# A nanobody against a SET domain-containing protein

Let's begin with a glutamate. It sits on a strand near the end of our target, a SET domain-containing protein from Candidatus Kaiserbacteria, and several side chains of our starting nanobody converge on it. Every structure and outcome here is a computational prediction, untested by experiment.

Here is the target: MSNGTEKVGPQKEGVGEEVEIKDSAIEGRGVFATRDFHIGETVFVWDTSHEVNENAVKTLPAEDARYLTRHNGKYFLMPEPMRYMNHSCEANTRPENGKDVATREIKAGEEITSDYRPQLLKGERLVCSCGTLSCQGFIIGIAD

And here is the starting binder: EVQLVESGGGLVQAGGSLRLSCVASGIPLSDGRGAWYRQPPGNERDWVATIFRSSTSYADSVKGRFTVSRDNAKNTLYLQMNSLEPEDTATYYCWDAGLQIWGQGTLVTVSS

Computed backbone of the complex, before any changes:
């Protein structure tokens, strides 16, 4: 395992000049576009190169464990900036074949968001502060 | 080897309290989204409460009575259950969304 690129403080790690991490009106930190993205354009390619074997998982520090995710029986550490992507009820990305793609034009300066509902089990509620017109202050999961 | 283990269930009178614990073993408990579910006898597993970062949410039937919390130093997710009612009788399961694993459950029986 190698997430050995440790950073000091908030920085645009791993994203080049296309996105940046800033304080979010939705919650905490968020991911923001630094340029326009067109509908259908790839915003993120999911990085599965940071696989962690099961024995290494047992000794992870707590600060790293918070970003651990499991997919197809394997463990991965979620990198920046994806780990800061917030939910919106009117999300401007969707998952597609290992990527997050724009669902509409995303302007420079706009927060990049995803829809968490497919990741929540049926009936589970999550508080939502996204502020969009369709938001009811919470979301309800739809996954089986 | 990697598992979540619930404890703290048992028999309690209506109006009583219990505190459930869910301890992660073989892996640090994720700091992401943790949740409690319950399965009443003969019924489907129902969502009870979720903790995500600093936010908590609750099913309407338990609001004001149950509190979910997390202690990362003890690698434990908690459910404090107060003012228990017979309708709260169920097997309670914890769920860690990052690890996508369930615990094996702890039975809570609330007698009238």
């Amino acid at each position: 395992m190698s997430n050995g690129t440790e950073k000091v403080g908030p920085q645009k790690e791993g994203v080049g000049e296309e996105v940046e991490i800033k304080d979010s009106a939705i919650e905490g930190r968020g991911v923001f576009a630094t340029r326009d993205f067109h509908i259908g354009e790839t915003v993120f390619v999911w990085d599965t190169s940071h696989e962690v074997n099961e024995n290494a998982v047992k000794t992870l520090p707590a600060e790293d464990a918070r970003y651990l995710t499991r997919h197809n029986g394997k463990y991965f550490l979620m990198p920046e900036p994806m780990r800061y992507m917030n939910h919106s009820c009117e999300a401007n990305t969707r998952p597609e074949n290992g990527k997050d793609v724009a669902t509409r034009e995303i302007k420079a300066g706009e927060e990049i968001t995803s829809d968490y509902r497919p990741q929540l089990l049926k009936g589970e509620r999550l508080v939502c502060s996204c502020g969009t017109l369709s938001c009811q202050g919470f979301i309800i999961g739809i996954a089986d | 080897e990697v598992q979540l283990v619930e404890s703290g269930g048992g028999l309690v009178q209506a109006g009583g309290s219990l505190r459930l614990s869910c301890v992660a073993s073989g892996i640090p408990l994720s700091d992401g989204r943790g949740a409690w579910y319950r399965q009443p006898p003969g019924n489907e597993r129902d969502w009870v409460a979720t903790i995500f970062r600093s936010s908590t949410s609750y099913a309407d039937s338990v609001k004001g009575r149950f509190t979910v919390s997390r202690d990362n130093a003890k690698n434990t997710l908690y459910l404090q259950m107060n003012s228990l009612e017979p309708e709260d009788t169920a097997t309670y399961y914890c769920w860690d969304a990052g690890l996508q694993i369930w615990g094996q459950g702890t039975l809570v029986t609330v007698s009238s």

Numbering runs sequentially along each chain, with no antibody scheme. That glutamate is target E124, met by binder R33, Y37 and T50. Elsewhere, the binder's CDR1 loop reaches target V57, A65 and R66, while CDR3 lies against target L68, R70 and Y75. Each step makes replacements in the running best, initially this starting binder.

## D to S at position 31, S to D at position 57

This variant looks like a far worse binder than the running best in the prediction. In CDR1, S31 still touches target R66 but loses the salt bridge. In CDR2, D57 trades a hydrogen bond to the target's R125 backbone for a salt bridge with R125 and packing on R125 and V127. We cannot apportion the blame, and neither replacement stays.

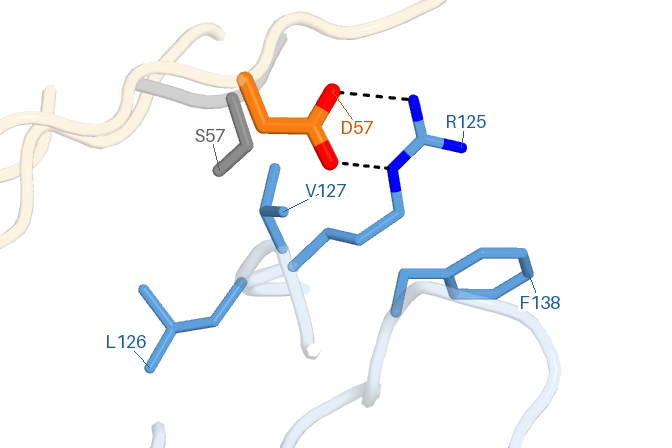
S to D at position 57 near target R125, L126 and V127, with the old side chain gray, the new one orange and target residues blue. Dashes in these pictures mark polar contacts in a single prediction; the description keeps to bonds found in a majority of the models.

## I to F at position 27

With this replacement, the modelled complex is tighter. Curiously, I27 packs against target V57 and L68, whereas F27 only grazes them. New hydrogen bonds appear elsewhere, from binder E1 to target E54, S30 to the target's A62 backbone, and L99 to target R70. Perhaps the ring helps seat CDR1. We carry F27 forward.

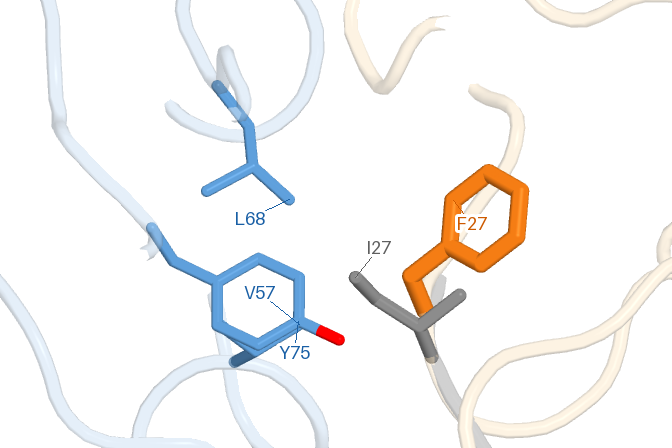
I to F at position 27, with target V57, L68 and Y75.

## G to T at positions 26 and 32

Here the predicted affinity is compromised. These CDR1 glycines brush the target, G26 at V57 and K58, G32 at R66, but neither threonine holds a steady contact. Binder S30 also loses its hydrogen bond. Branched side chains may restrict the loop at either position, and we keep both glycines.

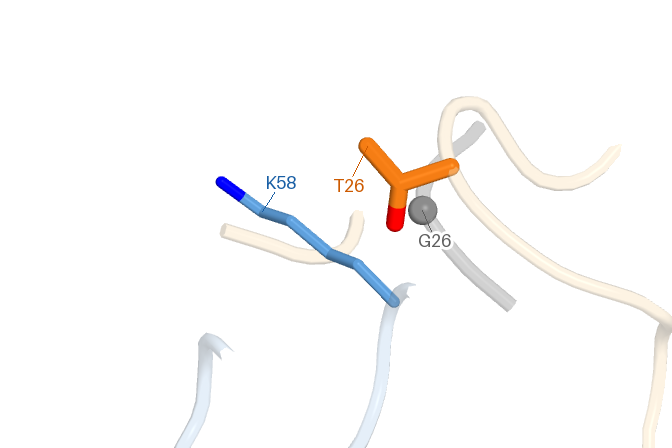
G to T at position 26, beside target K58.

## R to D at position 33, L to D at position 99

This variant looks like a much poorer binder, and the model cannot place it confidently. In the running best, R33 forms a salt bridge with target E124, and CDR3's L99 packs against target L68, T69, R70 and Y75. The aspartates would put negative charge beside a glutamate and in a partly hydrophobic patch. Either could be costly; we discard both.

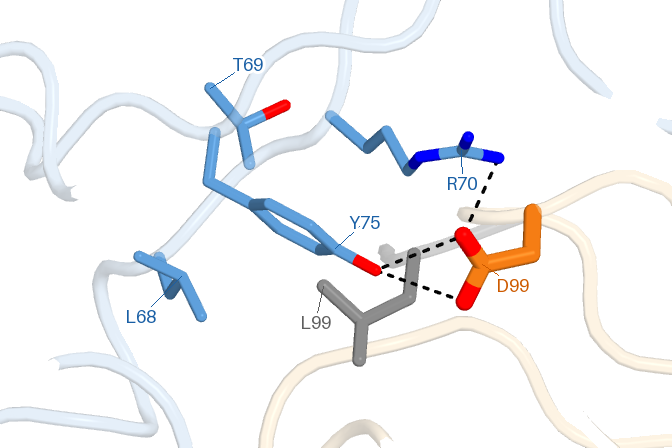
L to D at position 99, with target L68, T69, R70 and Y75.

## G to Y at position 98, L to W at position 99

When these enter CDR3, the computed complex is far weaker. Y98 hydrogen-bonds to the target backbone at L68, T69 and F76, and W99 packs on target V57 and Y75. But the backbone hydrogen bonds that G98 and L99 make with target R70 disappear, suggesting that the added bulk displaces the loop. The running best stands.

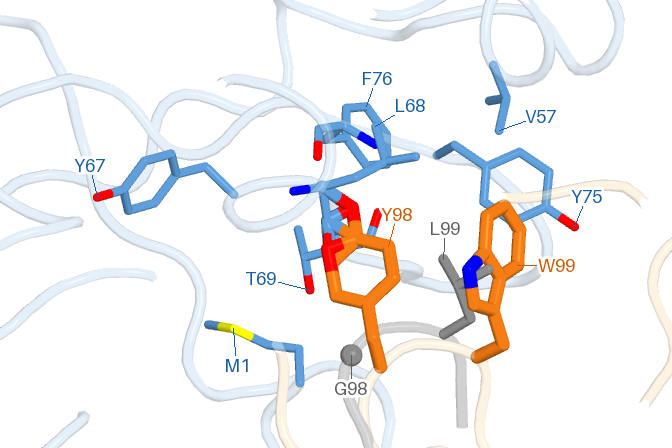
G to Y at position 98 and L to W at position 99, near target V57, L68, T69, Y75 and F76.

## F to M at position 27

Predicted affinity falls. Methionine skims target V57 and L68 just as phenylalanine does, yet the hydrogen bonds from binder S30 to target A62 and L99 to target R70 are lost. A flexible chain may support the surrounding loops less well than a rigid ring. F27 stays.

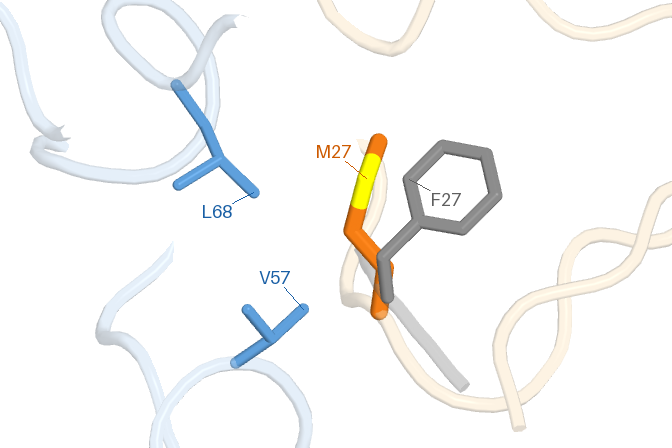
F to M at position 27, with target V57 and L68.

## G to E at position 26

In the model, this variant looks neither better nor worse than the running best. Where glycine hardly reaches target K58, glutamate packs against it and forms a salt bridge. Meanwhile, binder E1 and V2 lose their backbone hydrogen bonds to target E54, which may cancel the gain. We keep glycine.

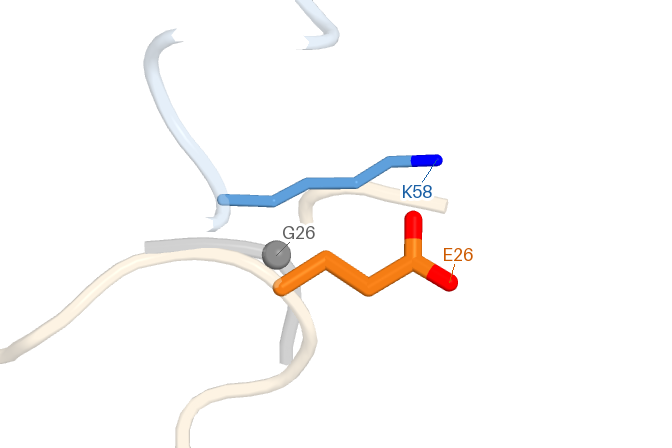
G to E at position 26, beside target K58.

## G to Q at position 26

With glutamine instead, the predicted complex is about as tight as before. Q26 adds packing on target K58 without a salt bridge, and binder E1 again loses its bond to target E54. Charged or neutral, a long side chain here seems to buy nothing, so G26 remains.

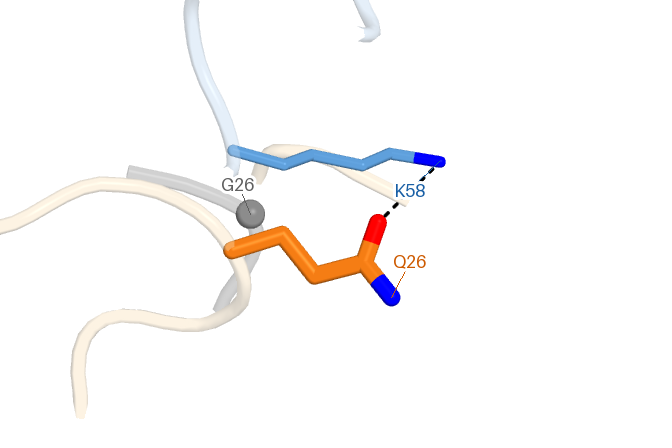
G to Q at position 26, beside target K58.

## T to Y at position 50

Expected affinity drops sharply, and no reliable pose emerges. T50, in CDR2, both hydrogen-bonds to target E124 and packs against it. Tyrosine also offers a hydroxyl, but at the end of a large ring that probably does not fit. We retain threonine.

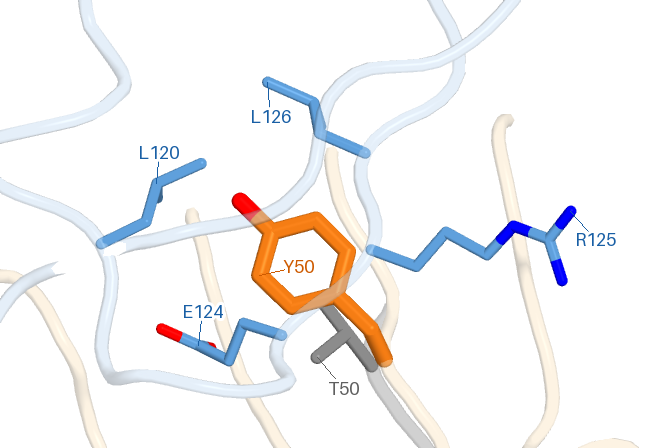
T to Y at position 50, with target L120, E124, R125 and L126.

## D to N at position 31

This variant is predicted to bind about as well as the running best. Asparagine gives up the salt bridge with target R66 and scarcely touches it, while binder T50 gains packing on target L126. So that bridge seems dispensable, and losing it may not explain our first step. D31 stays.

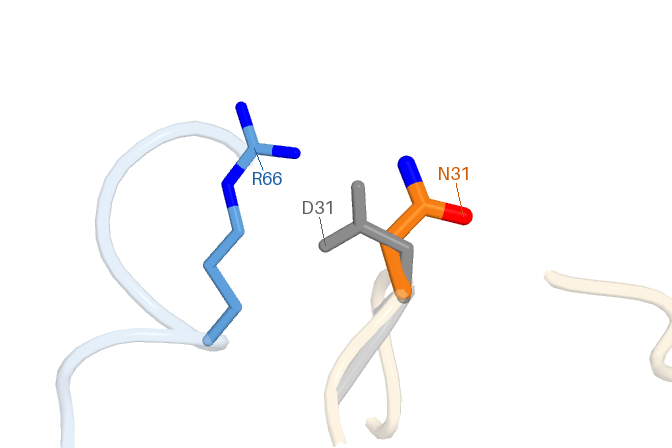
D to N at position 31, beside target R66.

## P to L at position 28, R to H at position 33

When this CDR1 pair is introduced, the modelled complex is tighter. Position 28 shifts its packing from target A65 to A62. H33 replaces arginine's salt bridge to target E124 with a hydrogen bond, gives up target Q119 and L120, and packs on target L126. A compact polar ring plausibly suits an acid beside a leucine, but the credit belongs to the pair. Both join F27 in the running best.

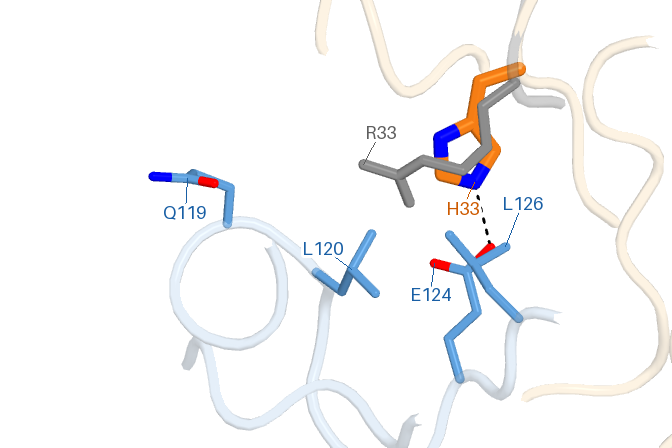
R to H at position 33, with target Q119, L120, E124 and L126.

## T to N at position 50

Computed affinity is reduced. Asparagine keeps the hydrogen bond to target E124 and adds one to the target's R125 backbone, but loses threonine's packing on target L126. Together with the tyrosine result, this suggests a position that wants something small and polar with a little hydrophobic surface. T50 stays.

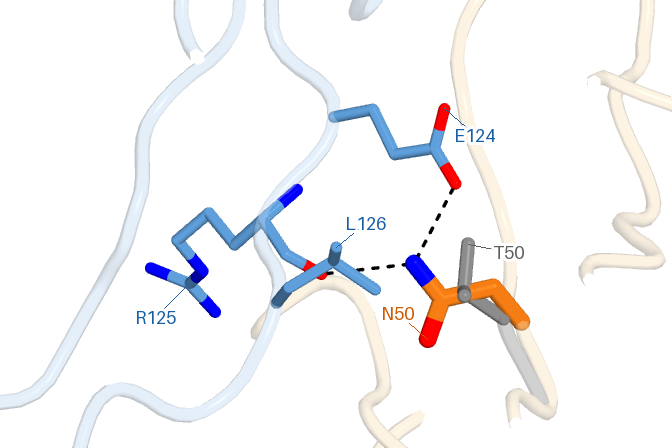
T to N at position 50, with target E124, R125 and L126.

## D to Y at position 31, G to L at position 32

This variant looks far worse in the prediction. Y31 packs on target R66 without the salt bridge, and L32 reaches target M78, which glycine does not. Binder S30 loses its hydrogen bond, and H33 moves off target L126. The extra bulk may rearrange CDR1, and we take neither replacement.

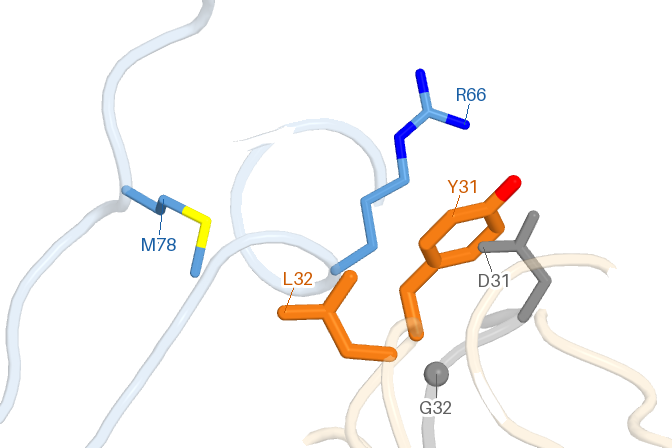
D to Y at position 31 and G to L at position 32, with target R66 and M78.

## G to S at position 32

With serine alone, the predicted complex is weaker. Glycine's light touch on target R66 goes, along with binder D31's packing there and S30's hydrogen bond. Even a small side chain has a cost, so the loop may need a backbone shape that glycine adopts most easily. G32 remains.

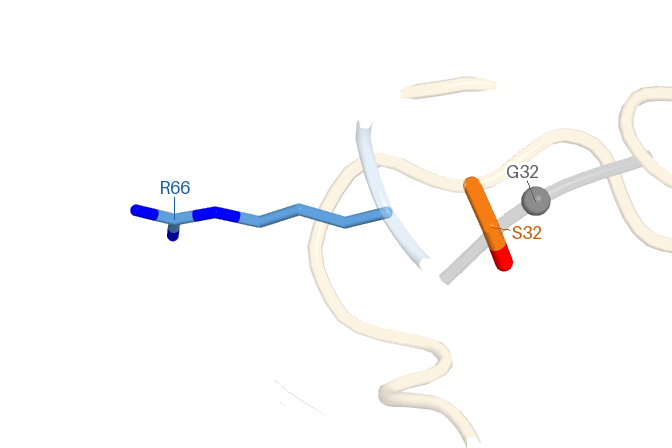
G to S at position 32, beside target R66.

## S to D at position 30, G to D at position 98

Modelled affinity is compromised. D30 exchanges the hydrogen bond to target A62 for salt bridges with target R66 and R83, while binder D31 loses its own bridge. D98 loses glycine's backbone pairing with target R70 and only brushes that strand. The new charge pairs apparently do not repay these losses, and we drop both replacements.

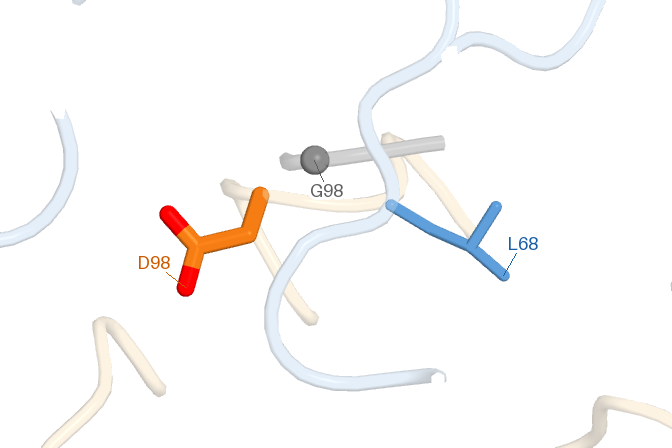
G to D at position 98, near target L68.

## H to I at position 33, S to F at position 55

This variant looks like a far worse binder, with no dependable predicted pose. Isoleucine cannot supply histidine's hydrogen bond to target E124, and phenylalanine may crowd the spot where CDR2's S55 rests on target V127. We cannot separate these possibilities, and the running best stands.

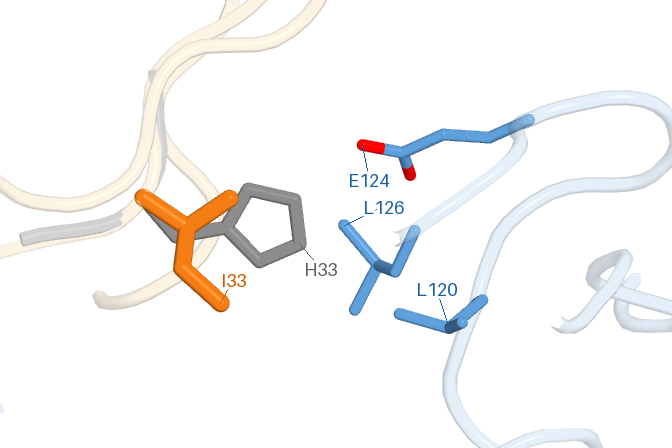
H to I at position 33, with the variant laid onto the earlier design's pose near target L120, E124 and L126.

## F to I at position 52, I to Y at position 101

With these replacements, the computed complex is much weaker. In CDR2, I52 packs on target L126, as phenylalanine does. In CDR3, Y101 loses isoleucine's faint contact with target R70. The binder shifts, and its L28 and S30 leave target A62. The local contacts do not explain so large an effect; we keep neither replacement.

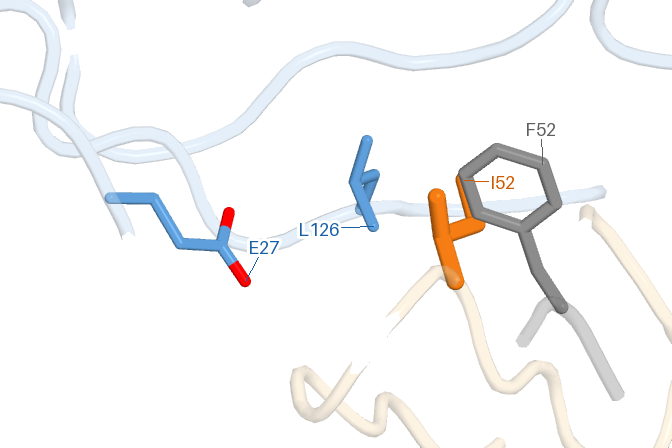
F to I at position 52, with target E27 and L126.

## F to V at position 27

Predicted affinity declines. Valine packs on target V57, which phenylalanine only skims, but binder S30 loses its bond to target A62 and L99 its packing on target T69. Again, the ring's benefit appears indirect, and F27 stays.

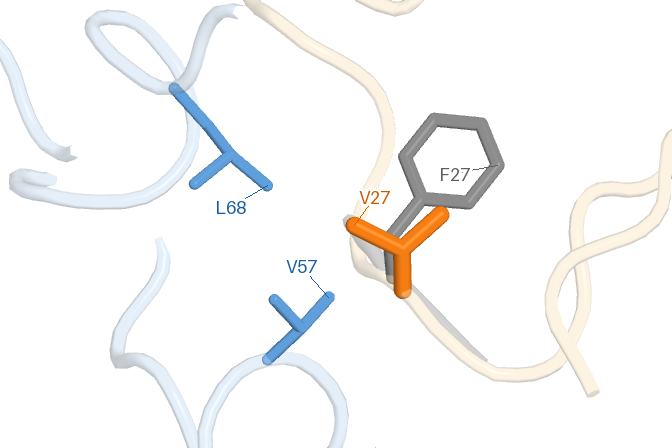
F to V at position 27, with target V57 and L68.

## What this target wants from a binder

The best design carries I to F at position 27, P to L at position 28 and R to H at position 33, and is predicted to bind far better than our starting nanobody.

Here is its sequence: EVQLVESGGGLVQAGGSLRLSCVASGFLLSDGHGAWYRQPPGNERDWVATIFRSSTSYADSVKGRFTVSRDNAKNTLYLQMNSLEPEDTATYYCWDAGLQIWGQGTLVTVSS

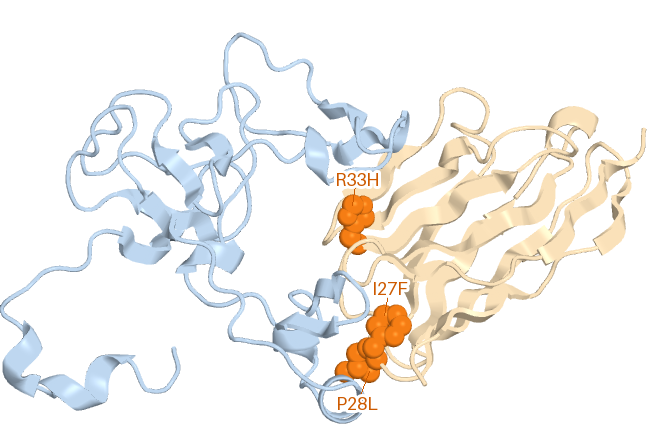
The whole final complex, target pale blue and binder pale orange, with side chains that differ from the start as orange spheres.

Around target E124 and L126, the predictions favor compact hydrogen-bonding side chains that also pack: binder H33 and T50, with F52 alongside. The binder's framework contributes too, with Y37 and W102 joining CDR3's W95 on target L121, W47 covering target G123 to R125, and D60 pairing with target R125.

In CDR1, they favor phenylalanine at 27 over the aliphatic residues tried, and glycine at 32. L28, favored together with H33, meets target A62, as does the small polar S30. Positions 26 and 31 allow some polar alternatives. In CDR3, the favored design keeps G98 and L99, whose backbones bond to target R70 while the leucine packs on target L68 and Y75.

The predictions argue against bulk at binder position 50, any side chain at 32 and, less certainly because those replacements came in pairs, acids or large rings at 98 and 99. Above all, avoid valuing a new salt bridge or hydrogen bond before asking which existing contacts it displaces.